User: The target is a WxL domain-containing protein from Chloroflexota.

Target sequence: MEKKEGTSWLCRYRLSKYSEDIEAYRGNEDEFHHLFKPYEVMEREGNVLLNIGIDEIWDLVTGASSDYFNNANAQIGVGDSSTAANASQTDLQAATNKTYKGMESGYPTSTAQKVTFKSSFGSSEANYAWNEWVVKQSSSAICLNRKAESLGTKSAGTWTLEVDITLS

Starting nanobody, numbered sequentially: QGQLVESGGGLVQPGGSLRLSCADAGDGSRIVYMAWYRQAPGKERELVALIRSSDTTDYADFVKGRFTISRDNAKSTLYLQMNSLKPEDTAMYYCARRDFGSPRGTYWGQGTRVTVSA

Predicted structure:
Amino acid sequence: MEKKEGTSWLCRYRLSKYSEDIEAYRGNEDEFHHLFKPYEVMEREGNVLLNIGIDEIWDLVTGASSDYFNNANAQIGVGDSSTAANASQTDLQAATNKTYKGMESGYPTSTAQKVTFKSSFGSSEANYAWNEWVVKQSSSAICLNRKAESLGTKSAGTWTLEVDITLS
Amino acid sequence: QGQLVESGGGLVQPGGSLRLSCADAGDGSRIVYMAWYRQAPGKERELVALIRSSDTTDYADFVKGRFTISRDNAKSTLYLQMNSLKPEDTAMYYCARRDFGSPRGTYWGQGTRVTVSA
């Protein structure tokens, strides 16, 4: 077999929808996820890696940046824009209905060639249509990627978004 | 040295224009990018525009062609020309700079206030 140059950026994400509110479990979200069953789980694939996100990866690797996508700074953002994703975008496309939430305790994780980001949106948060998401770091407000896809309309309970990115 | 100083903010009516400046006293040979950010009260800081050492640019979608980022290398000054201003543009505006190979990460100015109201 002939080997070709290239790298695979594979994104899989899982949205778990709960009737219960996670707010009492902030900092101990594993307990919430053990105690309650989601009424719906959606598994999807794909995203667009943003040009500004690629630049940030190289800046982090070379030490030009110390604005890590770590527990303290990484966020998952969601919004109601259906604008198609493209690499020149810099953030969520929603004008007003957008919300950024930090990581659950213990996230992100990195095992082998995969990173996992995970955030939960409680009963009073992001209660609008979810048509897009990003992974962002709050230090310099740089988004890594964006996905445009309808995930339903939130009105109550907890929605937990888990984003896996594998480089191979 | 290395300090960013913004100017040009102020009060302006809807539809008006302002030109923000950011004086950069540092050595420009290692710049990865310079950028304008904004933060309204109670909101997160958001990227407005970014210009790389290659002169390629990115703009937030809310700009919609109303703002232009530029840099005068001879004067070591970053600009943001803001036209067709809206009340939603009211915010503190910050200049930011990132240098290649610097362990300090992104440098921030102290900001200049833009208020758009009748």

All structures and binding effects discussed here are computed predictions, not experimental measurements.

What does R to Y at position 52 of the binder do?

Reply: Predicted affinity falls. R52, in CDR2, forms a salt bridge with the target's D55. The variant cannot be placed reliably, but tyrosine is neutral, so losing that charge pairing is a likely cause.

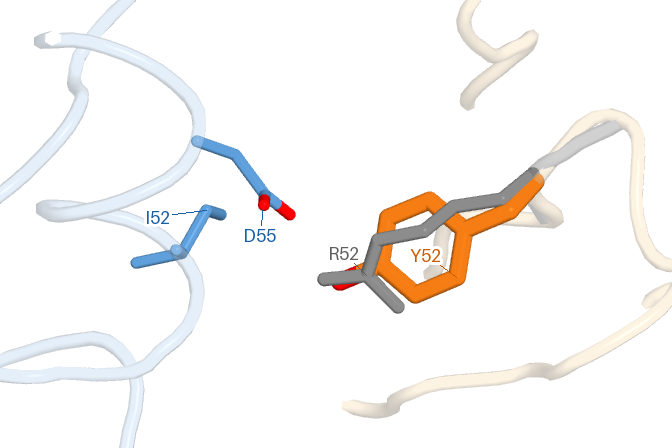
R to Y at position 52, overlaid on the earlier pose, with the old side chain gray, the new one orange and target residues I52 and D55 blue. Here and below, any dashes link polar atoms that lie close in one sampled model; only those that persist from model to model count as bonds in the text.

User: What about V to Y at position 32 with T to I at position 106?

Reply: Predicted affinity falls sharply. V32 in CDR1 only grazes the target's D59, while T106 in CDR3 hydrogen-bonds to its D67. The new contacts are uncertain. Tyrosine may be too bulky, and isoleucine lacks threonine's hydroxyl, so either could be responsible.

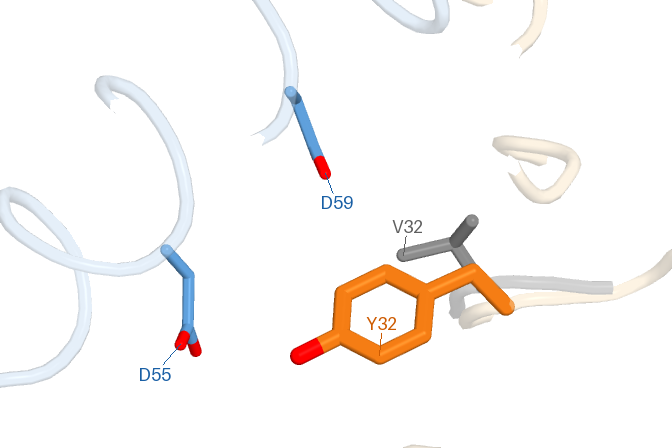
V to Y at position 32, overlaid on the earlier pose near target D55 and D59.

User: And L to G at position 50 with R to S at position 98?

Reply: There is a large fall in predicted affinity. L50 in CDR2 just brushes target I52. R98 in CDR3 does much more, forming salt bridges with the target's E56, D59 and D67, resting against A64 and S65, and hydrogen-bonding to S140. No dependable pose emerges, but short, neutral serine probably leaves that acidic cluster without a partner. The glycine may also contribute.

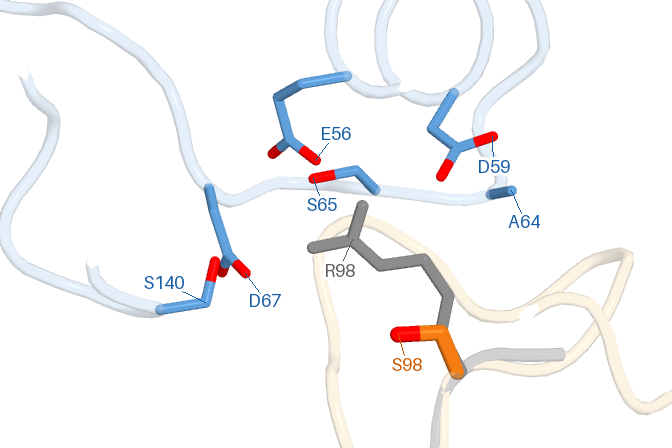
R to S at position 98, overlaid on the earlier pose among target E56, D59, D67 and S140.

User: How about R to G at position 98 with T to R at position 106?

Reply: Predicted affinity falls. The pair removes R98's salt bridges and the T106 hydroxyl near target D67. How the variant sits is unclear, but an arginine elsewhere in CDR3 apparently does not make up for those losses.

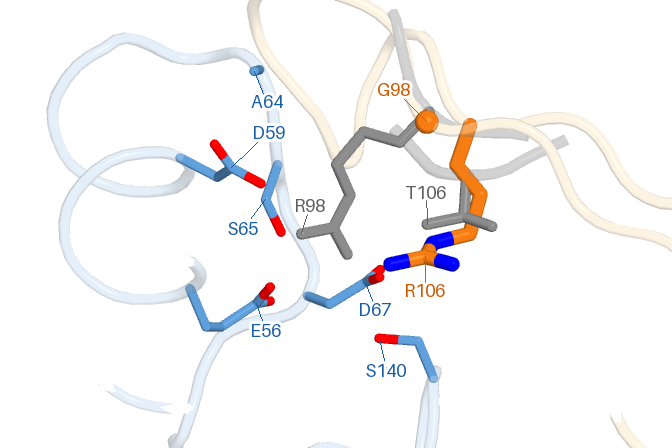
R to G at position 98 and T to R at position 106, overlaid on the earlier pose near target E56, D59 and D67.

User: What if R to W at position 98 accompanies T to R at position 106?

Reply: Predicted affinity falls steeply, and the starting sequence remains the best design so far. Tryptophan cannot reproduce R98's salt bridges either. This variant differs from the previous one only at position 98, so the bulky ring may be harder to accommodate than glycine, though there is no trustworthy structure to confirm crowding.

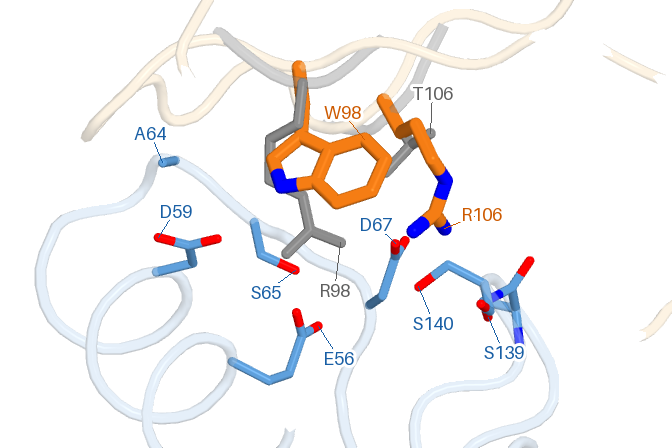
R to W at position 98 and T to R at position 106, overlaid on the earlier pose near target E56, D59, D67 and S140.

User: What comes of T to I at position 57 with Y to T at position 59?

Reply: Predicted affinity rises, making this the best design so far. The contacts of these CDR2 residues do not explain it: position 57 has no lasting target contact, and position 59 skims target T90 both before and after. Elsewhere, binder Y37 now meets target A141, and binder R52 settles against D55 and adds a salt bridge to D59. The benefit may therefore be indirect, and neither mutation can be credited alone.

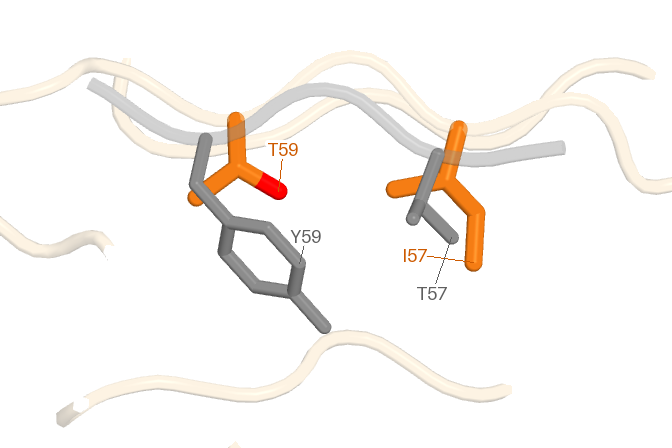
Y to T at position 59 and T to I at position 57, with no target residue near enough to show.

User: Building on that, what about Y to F at position 33 with R to I at position 98?

Reply: Predicted affinity falls a long way. Y33 in CDR1 lightly touches the target's D59, S140 and I142, and phenylalanine drops only its hydroxyl. Putting hydrophobic isoleucine where R98 paired with acidic residues seems the greater disruption, but the mutations are not separated and the new arrangement is uncertain.

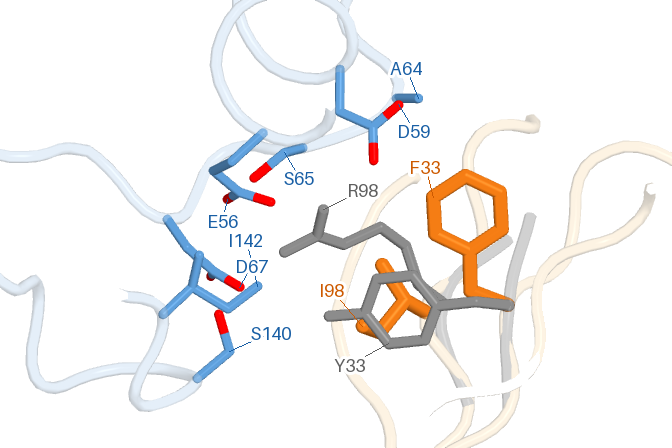
R to I at position 98 and Y to F at position 33, overlaid on the earlier pose near target E56, D59, D67 and I142.

User: And D to L at position 58 with R to L at position 98?

Reply: The fall in predicted affinity is large. D58 in CDR2 lies against target I52, close to the like-charged D55. Leucine could ease that repulsion, but any relief is presumably outweighed by losing R98's salt bridges and hydrogen bonds. Neither leucine can be located with confidence.

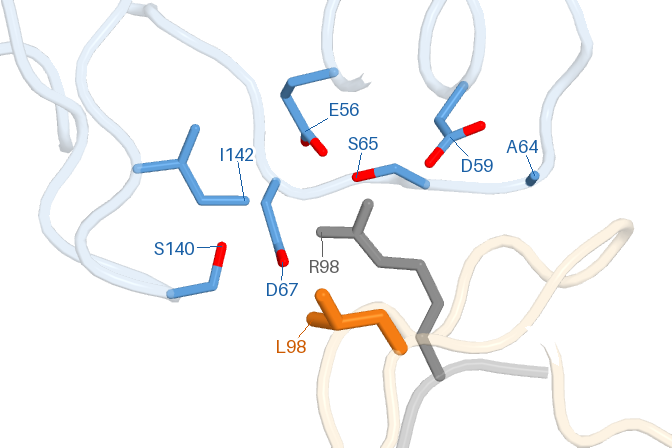
R to L at position 98, with target E56, D59, D67 and S140.

User: How does R to F at position 52 fare with D to T at position 58?

Reply: Predicted affinity falls sharply. F52 still leans on target D55 but loses arginine's salt bridges to D55 and D59. T58 gives up aspartate's contact with target I52 and only grazes S88 and T90. Binder L47 gains contact with target T90, which apparently cannot offset the lost charge pairing and packing.

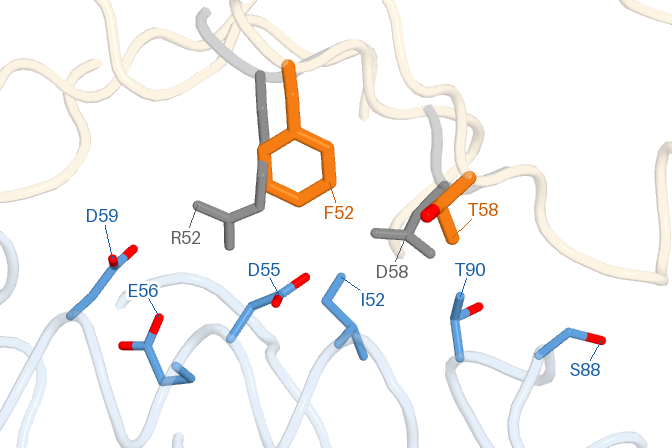
R to F at position 52 and D to T at position 58, with target I52, D55, D59, S88 and T90.

User: What about Y to P at position 33 with G to A at position 105?

Reply: This variant's predicted affinity falls. P33 trades tyrosine's light contacts for a faint one with target A64, and A105 in CDR3 loses glycine's slight touch on target S66. Binder R52 gains bonds to target E56 and the I52 backbone, and binder D61 meets Q89. However, framework residues Y37, E44 and E46 lose their respective contacts with target A141, Y100 and K98, suggesting a shift that costs more than it returns.

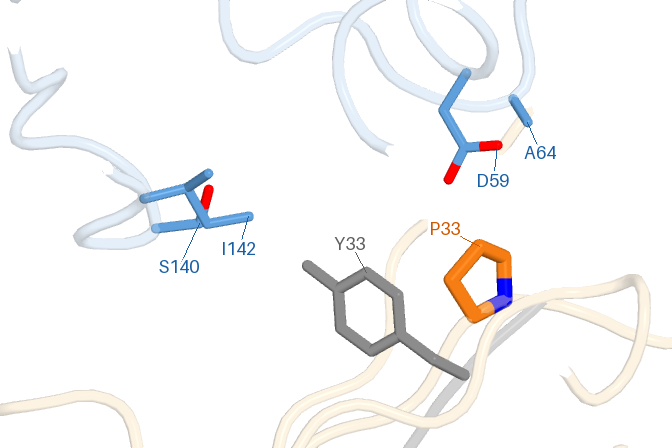
Y to P at position 33, with target D59, A64, S140 and I142.

User: What does R to G at position 52 do alone?

Reply: Predicted affinity falls steeply. Glycine has no side chain to rest on target D55 or pair with D55 and D59. The pose is unresolved, but together with the tyrosine and phenylalanine variants, this suggests the position needs both reach and positive charge.

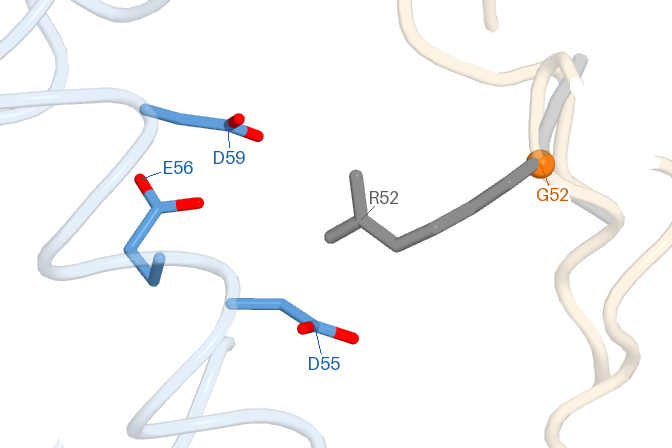
R to G at position 52, overlaid on the earlier pose near target D55, E56 and D59.

User: And G to I at position 28 with T to R at position 59?

Reply: Predicted affinity rises, and both mutations join the best design so far. Position 28 in CDR1 makes no steady target contact either way, while R59 brushes target S88 as well as T90. Such light contacts explain little. Binder Y33 now sits against target I142 and binder L47 against T90, so the pair may help neighboring surfaces fit.

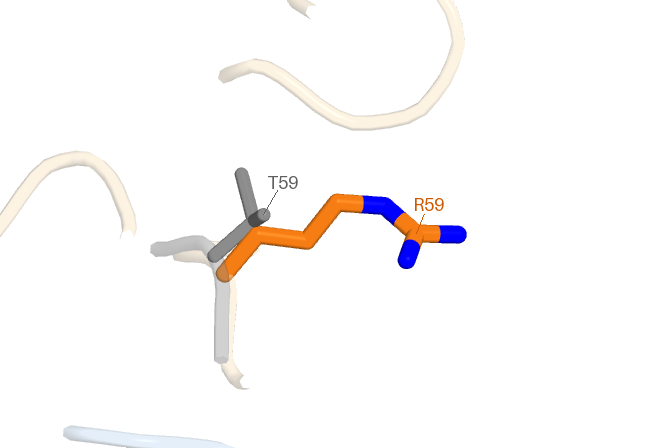
T to R at position 59, with no target residue close enough to draw.

User: From there, what about R to P at position 98 with F to R at position 100?

Reply: Predicted affinity falls heavily. The variant removes both R98's polar network and the F100 ring that rests on target A64. Its own contacts cannot be assigned reliably. Proline may also distort CDR3, and the added arginine does not appear to compensate.

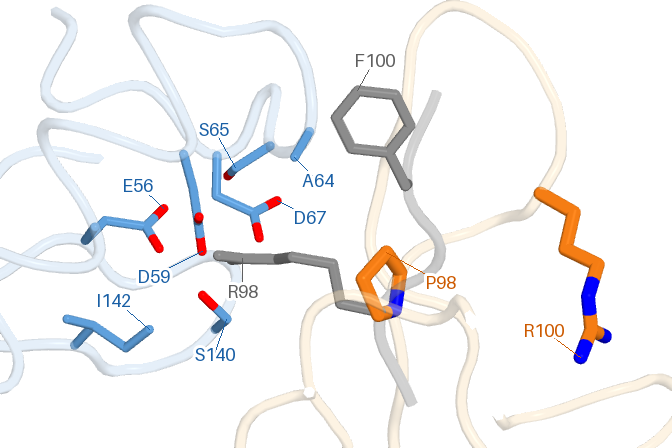
R to P at position 98 and F to R at position 100, with target E56, D59, A64 and D67.

User: What happens with only R to Q at position 98?

Reply: A large fall in predicted affinity follows. R98 pairs with the acidic cluster and hydrogen-bonds to target S65 and S140. Glutamine can form hydrogen bonds too, but it is shorter and uncharged. Although its placement is uncertain, this single mutation isolates R98's importance and suggests that polarity alone is insufficient.

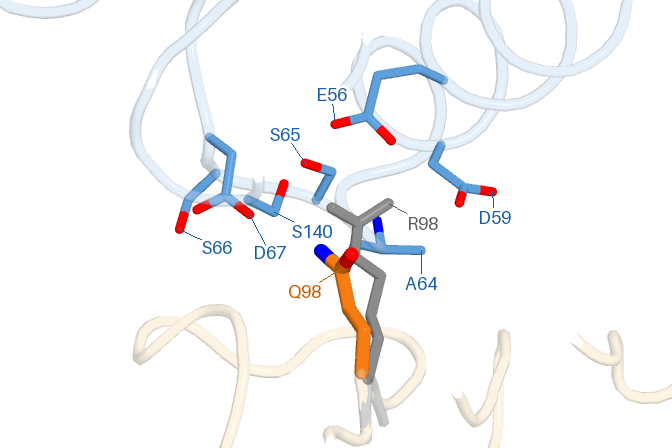
R to Q at position 98, overlaid on the earlier pose near target E56, D59, S65, D67 and S140.

User: And R to S at position 104?

Reply: Predicted affinity rises, so the mutation is kept. R104 in CDR3 only skims target S66, whereas S104 hydrogen-bonds to the target's G63 backbone and nestles against A64. Binder G105 gains a backbone-to-backbone hydrogen bond with A64, and binder R98 also presses against that alanine, while binder P103 loses its backbone hydrogen bond to S66. The smaller side chain plausibly lets CDR3 lie closer along this target loop.

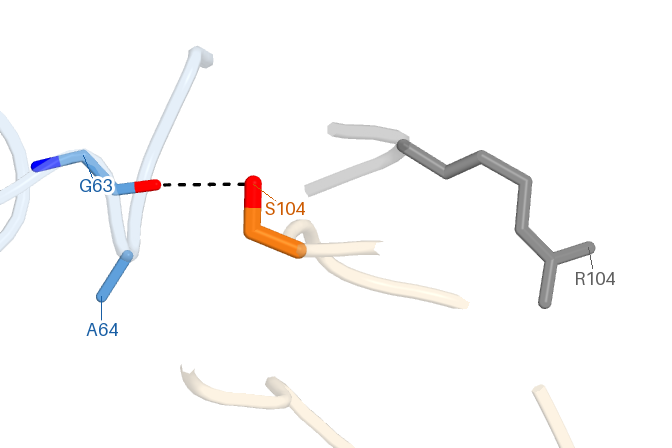
R to S at position 104, with the previous binder overlaid on the new pose beside target G63 and A64.

User: Which design is best overall, and what does this target want from a binder?

Reply: The best design combines G to I at position 28, T to I at position 57, Y to R at position 59 and R to S at position 104. Its predicted affinity is far above the starting design's, and its interface is modelled with confidence.

Final sequence: QGQLVESGGGLVQPGGSLRLSCADAGDISRIVYMAWYRQAPGKERELVALIRSSDTIDRADFVKGRFTISRDNAKSTLYLQMNSLKPEDTAMYYCARRDFGSPSGTYWGQGTRVTVSA

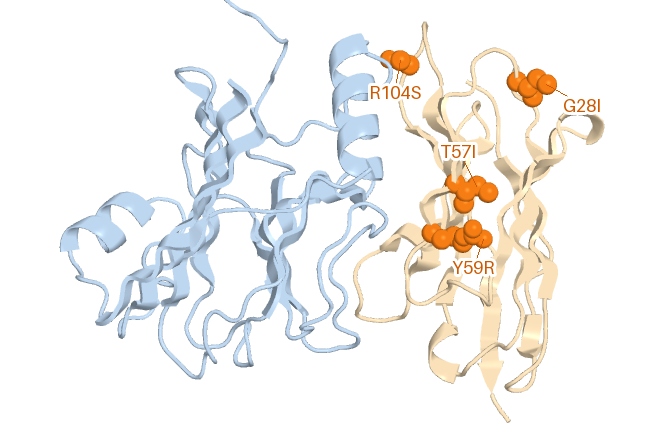
The final complex, with the target pale blue, the binder pale orange and side chains that differ from the start as orange spheres.

The predictions favor long, positive side chains facing the target's acidic patch: binder R98 for E56, D59 and D67, and binder R52 for D55 and D59. Along the neighboring target loop they favor a small polar residue, with binder S104 reaching the G63 backbone, alongside the retained hydrogen bonds of G105 and T106.

Around these, the binder's Y33 rests on target I142, Y37 and W108 on S140, and L47 on T90, while E46 pairs with target K98, though none is tested alone. Binder I28, I57 and R59 are favored only as parts of paired mutations, possibly through indirect effects.

The main thing to avoid is replacing R52 or R98. Predicted affinity falls in every variant that does so, whether the substitute is small, polar or hydrophobic, and even when another arginine is added nearby.